The starting design is a 76-residue helical minibinder that leans its third and fourth helices against a bacterial IrrE N-terminal-like domain-containing protein.

Starting design: DEDAFEKLIEEVERLLKRLEEEGDFEEFRESATSVIKRFLEEVDDEERAIIAQIILIMVENGNIKQLKFFLDLLKR

Target: MTSVQDTAEIIKIKVFLEAIGIKLIPKTLPDSTFLRGLDLGPDIVYVDFEKMKYPGDILHEAGHIAVTMPSDRKLIGSIAMPEGWPTQGDEIAAMLWSFAAAKHLDLPLEFVFHPNGYKGNSAWLIDNFRNKAYIGLPLLEWYGMALSEQKAAAANKQPFPFMQSWMRE

Here is the predicted structure of the unmutated complex.
């Protein structure tokens, strides 16, 4: 009998995250976390597999780590973390990052953009992504993590959802 | 300035609510564009400047559903 943490999707996510420097660590979590069954540390996603409802939320939380400046990433979960994190830009960038990760891992978009996410706008977001309407892409460009079609063509590189870098530097 | 960005978001939301109540798209576009451009003249944070420019494009193009989603995503 396979536990949730041994599913093909979770194994794919764990292998990918470890390759880019993010650990996925099982942990018993309180009911008070921002996303049920998930919490963050320095380059760590903590997962309570008993409480987590939507495994795709692992990629959303990893996205917050990935789009955070390196100096701040090491402070996540500590008292030294700057107030106001995640920033307004982080939420937008993490959304786009999680879409790129789903495409990279060949996961259904509904895995990450599940019906209970984004205040019920997941289906609309998926439709936007399928039409290449990438709301907020200039933020990932400014972070140096992705390129629009126009900029990618000019640089002879691949456009978003291809990621120039999975971790903000 | 952090207070200025928060005030920008609140003002654009106020203008969106007025648009929903009164239906005057040109008044909305002119008012929101003015508020956003004033913010862009003063902003010293590149991330916030980029966000404001994204909002401005949505206003100018009349992408109201995208704009409302984007503003909601900016709130924590």
């Amino acid at each position: 009998m396979t536990s949730v943490q041994d599913t093909a999707e979770i194994i794919k996510i764990k292998v990918f995250l470890e390759a880019i420097g993010i650990k996925l660590i099982p942990k018993t979590l309180p009911d008070s976390t921002f996303l049920r069954g998930l919490d963050l540390g320095p380059d760590i996603v903590y997962v309570d597999f008993e409480k987590m409802k939507y495994p795709g939320d692992i990629l959303h939380e990893a996205g917050h780590i990935a789009v955070t400046m390196p100096s701040d990433r090491k402070l996540i979960g500590s008292i030294a973390m700057p107030e106001g994190w995640p920033t307004q830009g982080d939420e937008i960038a993490a959304m786009l990052w999680s879409f790129a990760a789903a495409k990279h891992l060949d996961l259904p978009l509904e895995f990450v953009f599940h019906p209970n996410g984004y205040k019920g706008n997941s289906a609309w977001l998926i439709d936007n992504f399928r039409n290449k309407a990438y709301i907020g892409l200039p933020l990932l460009e400014w972070y140096g993590m992705a390129l629009s079609e126009q900029k990618a063509a000019a640089a002879n590189k691949q456009p978003f959802p291809f990621m120039q870098s999975w971790m903000r530097e | 300035d952090e207070d200025a960005f928060e005030k920008l978001i609140e003002e654009v939301e106020r203008l969106l609510k007025r648009l929903e109540e009164e239906g005057d798209f040109e008044e909305f576009r002119e008012s929101a564009t003015s508020v956003i451009k004033r913010f862009l003249e003063e902003v010293d944070d590149e991330e916030r400047a980029i966000i404001a420019q994204i909002i401005l494009i949505m206003v100018e193009n009349g992408n109201i559903k995208q704009l409302k989603f984007f503003l909601d995503l900016l709130k924590r």

Every binder residue named here is numbered below 80, and every target residue above 80. Helix 3 lays I50, I51 and I54 across the target's stretch from G136 to W142, while E47 hydrogen-bonds to T87 and the G89 backbone. Helix 4 presents F69, F70 and L73 to a largely nonpolar surface around I92, M95, Y118 and W124.

All structures and binding effects here are computed estimates, and only experiments could confirm them. Each step alters the incumbent, the best design so far, and is judged against it.

Problem: What happens when helix 4 receives F69A and L73K?

Solution: A large loss is predicted, and the binder can no longer be placed reliably. F69 originally lies among M95, Y118, N121, W124 and L125, and L73 against E91, I92, M95 and Y118. Removing a ring and adding a charge probably both undermine this nonpolar contact. The starting design stays.

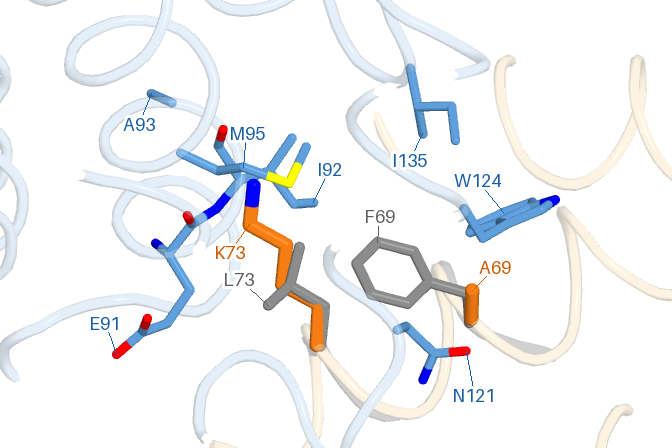
F69A and L73K are laid onto the earlier pose near target I92, M95 and W124, with old side chains gray, new ones orange and target residues blue. Only one of the repeated predictions is pictured each time, with dashes for its possible hydrogen bonds; only those that persist from model to model count as bonds in the text.

Problem: How do two aromatic replacements fare, F5W in helix 1 and E47Y in helix 3?

Solution: The pair brings a predicted loss. W5 hydrogen-bonds to Q88, which F5 only rests against. Y47 keeps the glutamate's hydrogen bonds and W142 contact, and also reaches L139. These apparent additions do not explain the outcome, and neither change is kept.

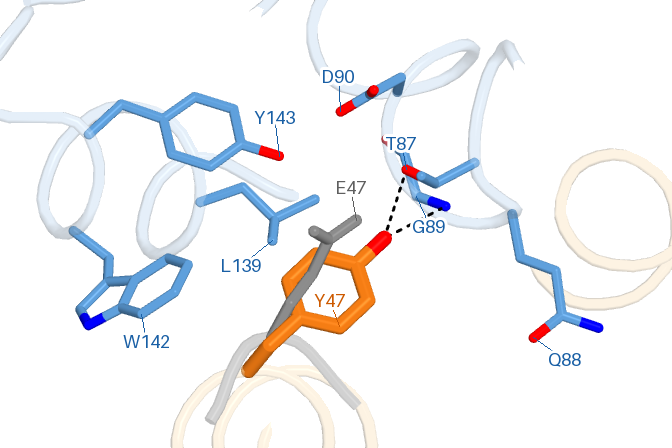
E47Y is shown with target T87, G89, L139 and W142.

Problem: What follows from M58N in helix 3 with F70G in helix 4?

Solution: Again the prediction is a loss, and the incumbent stands. M58 merely grazes I135, whereas F70 covers I92 and I135; neither replacement holds a lasting contact. Glycine leaves that surface bare and tends to loosen a helix, either of which may contribute.

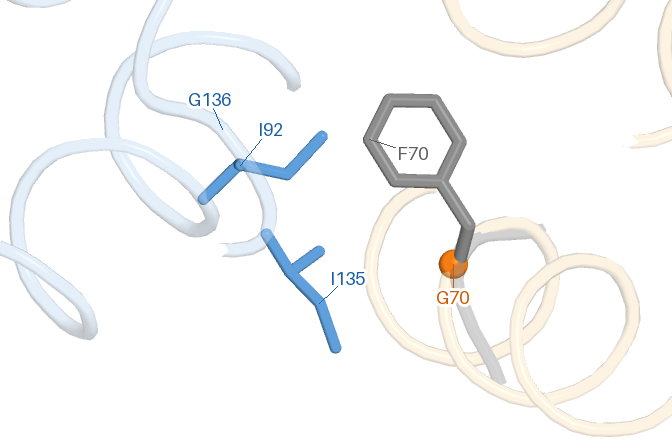
F70G is shown with target I92, I135 and G136.

Problem: Suppose position 70 takes threonine instead, as F70T, alongside E47D?

Solution: Predicted binding is essentially unchanged, so neither is adopted. The shorter D47 trades hydrogen bonds with T87 and G89 for ones with W142 and Y143. T70 only brushes I92 and I135. The ring at 70 thus seems dispensable, at least in this pairing.

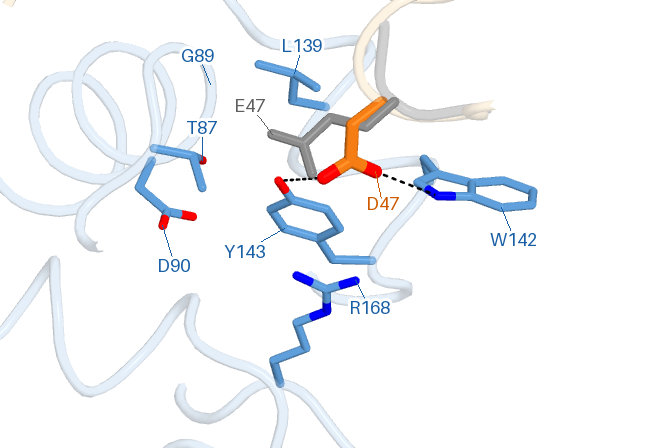
E47D is shown with target T87, G89, W142 and Y143.

Problem: What do Q66R and L73M, both in helix 4, do?

Solution: They give a predicted gain and form the new incumbent. R66 keeps the glutamine's contact with W124, extends to I135 and hydrogen-bonds to N128, as suits a long chain with a polar tip. Flexible M73 stays against E91, I92 and Y118 but lets go of M95. Binder D72 also forms a salt bridge with K119. Neither change can be credited alone.

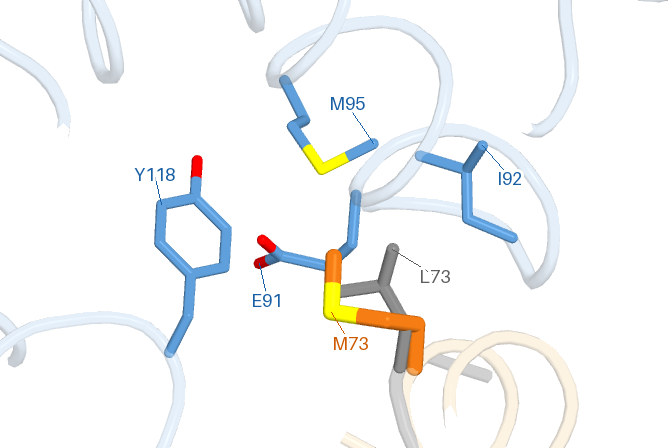
L73M is shown with target E91, I92, M95 and Y118.

Problem: How does helix 4 respond to the conservative pair K65R and F69Y?

Solution: The predicted loss is large, and both are discarded. R65 leaves W124, where the lysine rests. Y69 retains N121 and W124 but loses M95, Y118, L125 and I135, all touched by F69 in the incumbent. The added hydroxyl may fit poorly in such nonpolar surroundings.

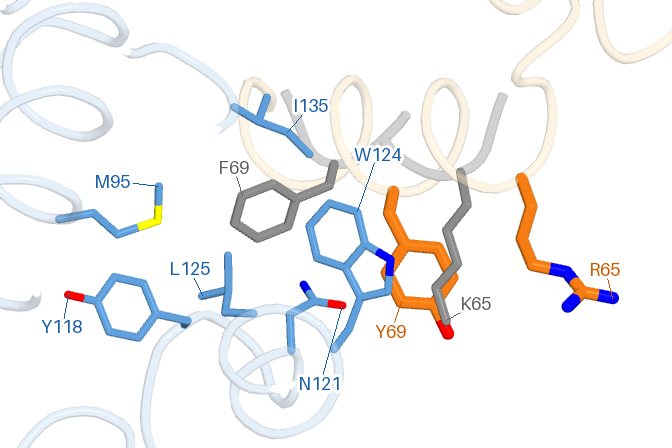
F69Y and K65R are shown with target M95, Y118, N121, W124 and L125.

Problem: What about R48D in helix 3 together with M73H?

Solution: The incumbent stays, as this is a large predicted loss. R48 only skims Q88, and D48 makes no lasting contact. H73 touches K119 in place of E91, I92 and Y118, and the D72 salt bridge disappears. A polar ring seems a poor substitute for methionine, though the charge reversal at 48 could also matter.

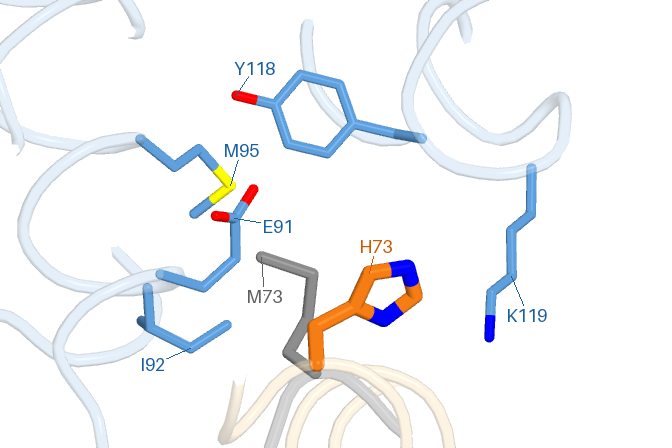
M73H is shown with target E91, I92, Y118 and K119.

Problem: And if position 73 takes a nonpolar ring, M73F, with I54S in helix 3?

Solution: A large loss is computed here too, leaving the incumbent in place. F73 keeps the methionine's partners and adds M95. Small, polar S54, however, hardly reaches P138, where isoleucine covers G136, P138 and L139. The contacts point toward the serine, without clearing the phenylalanine.

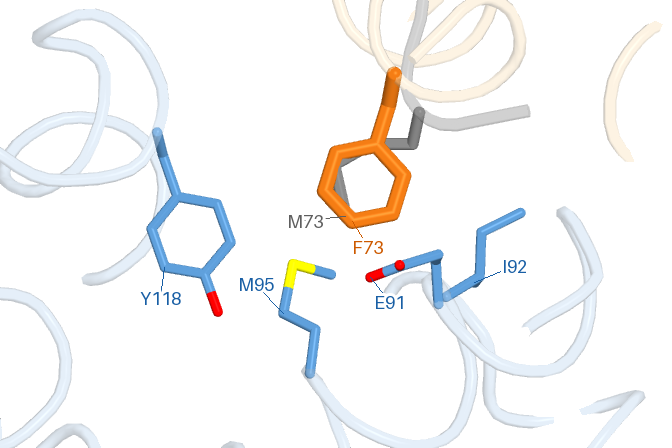
M73F is shown with target E91, I92, M95 and Y118.

Problem: What results when F69Y is paired with L74I, near the end of helix 4?

Solution: This step also suffers a large predicted loss and is dropped. I74 meets Q88 and I92 just as leucine does, while Y69 again holds only N121 and W124. The same retreat beside a different partner strengthens the suspicion that the hydroxyl is unwelcome.

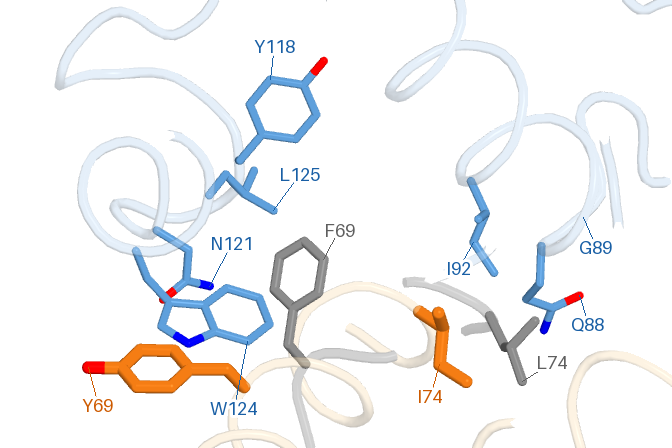
F69Y and L74I are shown with target Q88, I92, N121 and W124.

Problem: What is the effect of I54K with R76E at the binder's tail?

Solution: The result is a large predicted loss, with no dependable bound arrangement, so neither is retained. Lysine brings charge to the nonpolar patch at G136, P138 and L139 that I54 covers. R76 lies against E91, which a glutamate could repel. Both explanations are plausible.

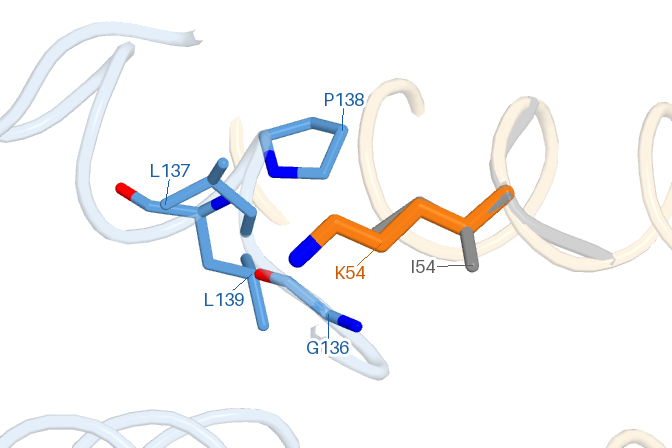
I54K is laid onto the earlier pose beside target G136, P138 and L139.

Problem: How does the design take I51Y in helix 3 and R76N?

Solution: Predicted binding shows a large loss, and the incumbent holds. Y51 keeps the isoleucine's L139 contact and adds a hydrogen bond to the G89 backbone. N76 leaves E91 and just grazes K119, while binder L74 slips off I92. The bulky ring may displace its neighbors, or the arginine may be missed.

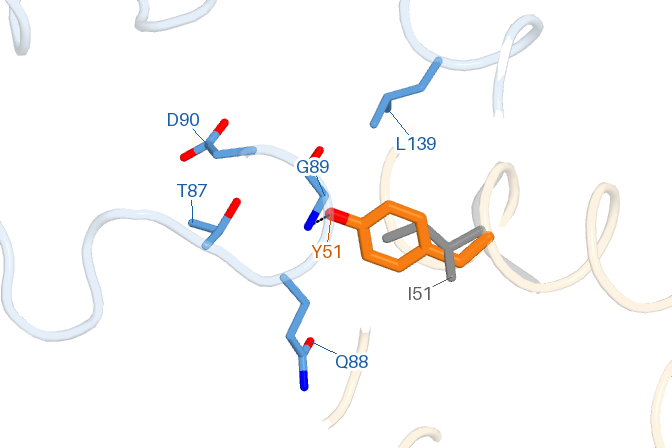
I51Y is shown with target G89 and L139.

Problem: What comes of R48T in helix 3 and R66Y in helix 4?

Solution: They are set aside after a large predicted loss. T48 gives up a faint contact with Q88. Y66 preserves the arginine's contacts with W124 and I135 and its hydrogen bond to N128, so the contacts offer little explanation.

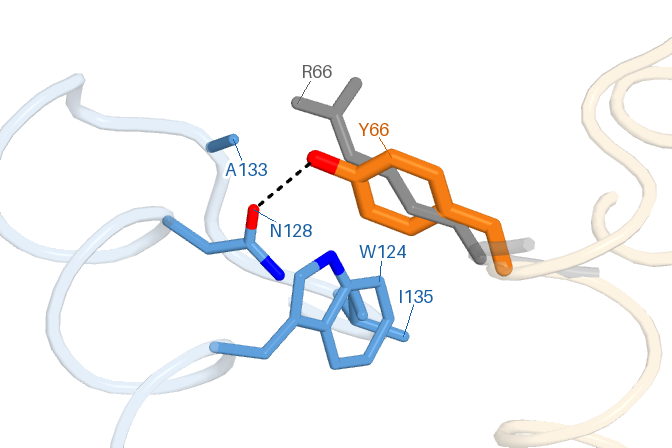
R66Y is shown with target W124, N128 and I135.

Problem: How does R66Y fare with E46I in helix 3 as its partner?

Solution: Once more a large loss is predicted, and nothing carries forward. I46 rests on W142 as the glutamate does, and Y66 keeps the arginine's partners while adding A133. Since both steps share the tyrosine, arginine's charge or flexibility may matter in ways these contacts do not reveal.

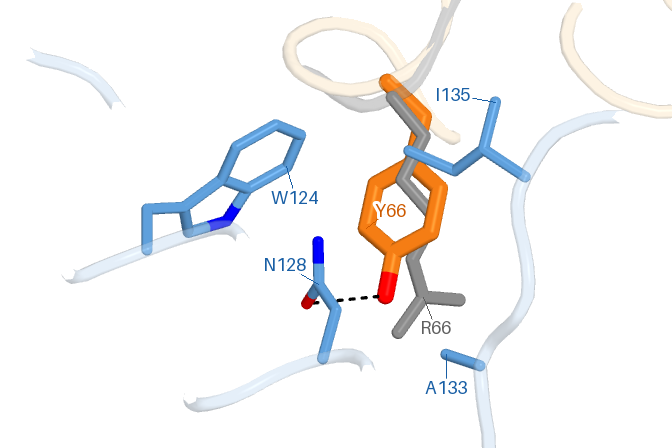
R66Y is shown with target W124, N128, A133 and I135.

Problem: What happens with I51L in helix 3 and K65D in helix 4?

Solution: A predicted gain makes this the incumbent. L51 keeps L139 and also reaches G89, perhaps because leucine branches farther from the backbone. D65 has only a faint contact with W124, suggesting that the lysine's contact there is expendable. Binder L74 gains a backbone hydrogen bond to Q88. Either change could be responsible.

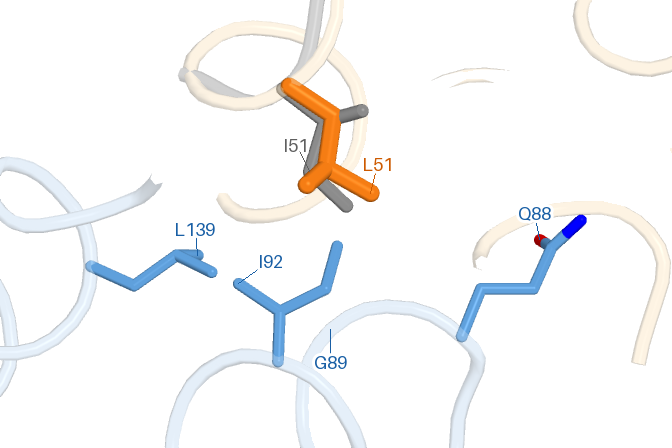
I51L is shown with target G89 and L139.

Problem: What do E30R in helix 2 and I50V in helix 3 do?

Solution: The prediction is about level, and the incumbent remains. Position 30 makes no lasting target contact with either charge. V50, one carbon smaller than isoleucine, still meets P138, L139 and W142.

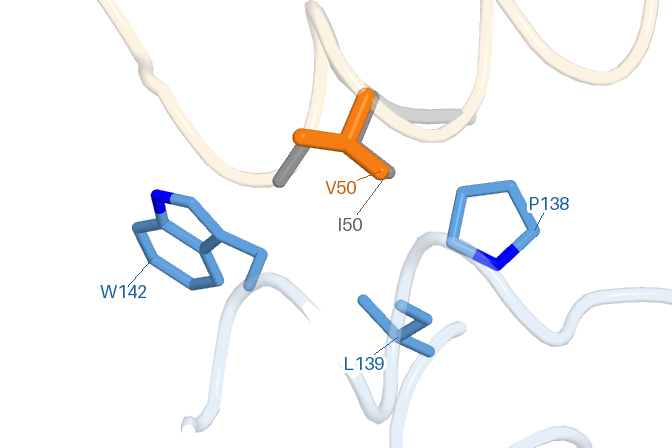
I50V is shown with target P138, L139 and W142.

Problem: What if a ring is added with I50F and another removed with F69M?

Solution: The exchange produces a large predicted loss and is not kept. F50 touches the same residues as isoleucine, but neighboring L51 loses G89 and I54 loses G136, hinting at crowding. M69 swaps M95 for I135, and R66 leaves W124. Methionine may lack the flat shape this site favors, though the two effects cannot be separated.

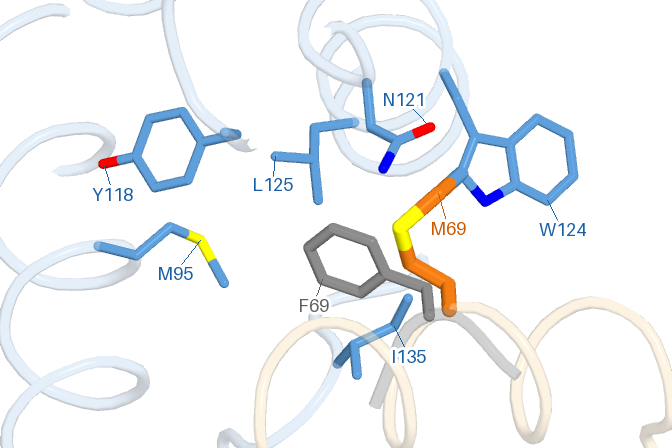
F69M is shown with target M95, W124, L125 and I135.

Problem: How does I50V behave alongside F39Y in helix 2?

Solution: No appreciable difference is predicted, so the incumbent stays. Neither residue at 39 engages the target consistently, and V50 again keeps P138, L139 and W142. Valine appears sufficient here.

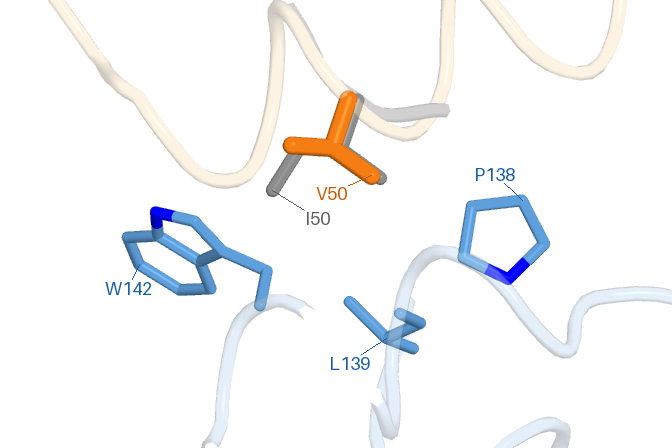
I50V is shown beside target P138, L139 and W142.

The best design overall carries I51L, K65D, Q66R and L73M. It is a predicted gain over the start, with a confidently modelled interface.

Final design: DEDAFEKLIEEVERLLKRLEEEGDFEEFRESATSVIKRFLEEVDDEERAILAQIILIMVENGNIDRLKFFLDMLKR

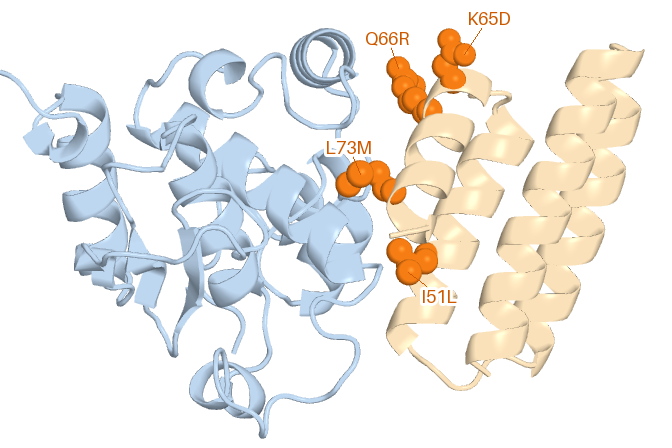
The final complex shows the target in pale blue, the binder in pale orange and the side chains that differ from the start as orange spheres.

Because the changes come in pairs, the preferences at single positions are inferences. On helix 4, the predictions favor phenylalanine at 69 against M95, N121, W124 and L125, and a flexible nonpolar chain such as methionine at 73 against E91, I92 and Y118. Around them they favor arginine at 66 reaching N128, with aspartate at 72 paired to K119. Aspartate is accepted at 65, and 70 seems to tolerate threonine.

On helix 3, they favor modest aliphatic side chains over the surface from G136 to W142: isoleucine or valine at 50, leucine at 51 and isoleucine at 54. Position 47 works with either acidic residue, hydrogen-bonding at the edge of that patch.

The predictions argue against polar or charged residues at 54 and 73, replacing F69 even with tyrosine, glycine at 70, and aromatic rings at 50, 51 or 66. Extra contacts alone do not ensure a predicted gain; this target appears to favor nonpolar side chains of well-matched size, with polar partners around the rim.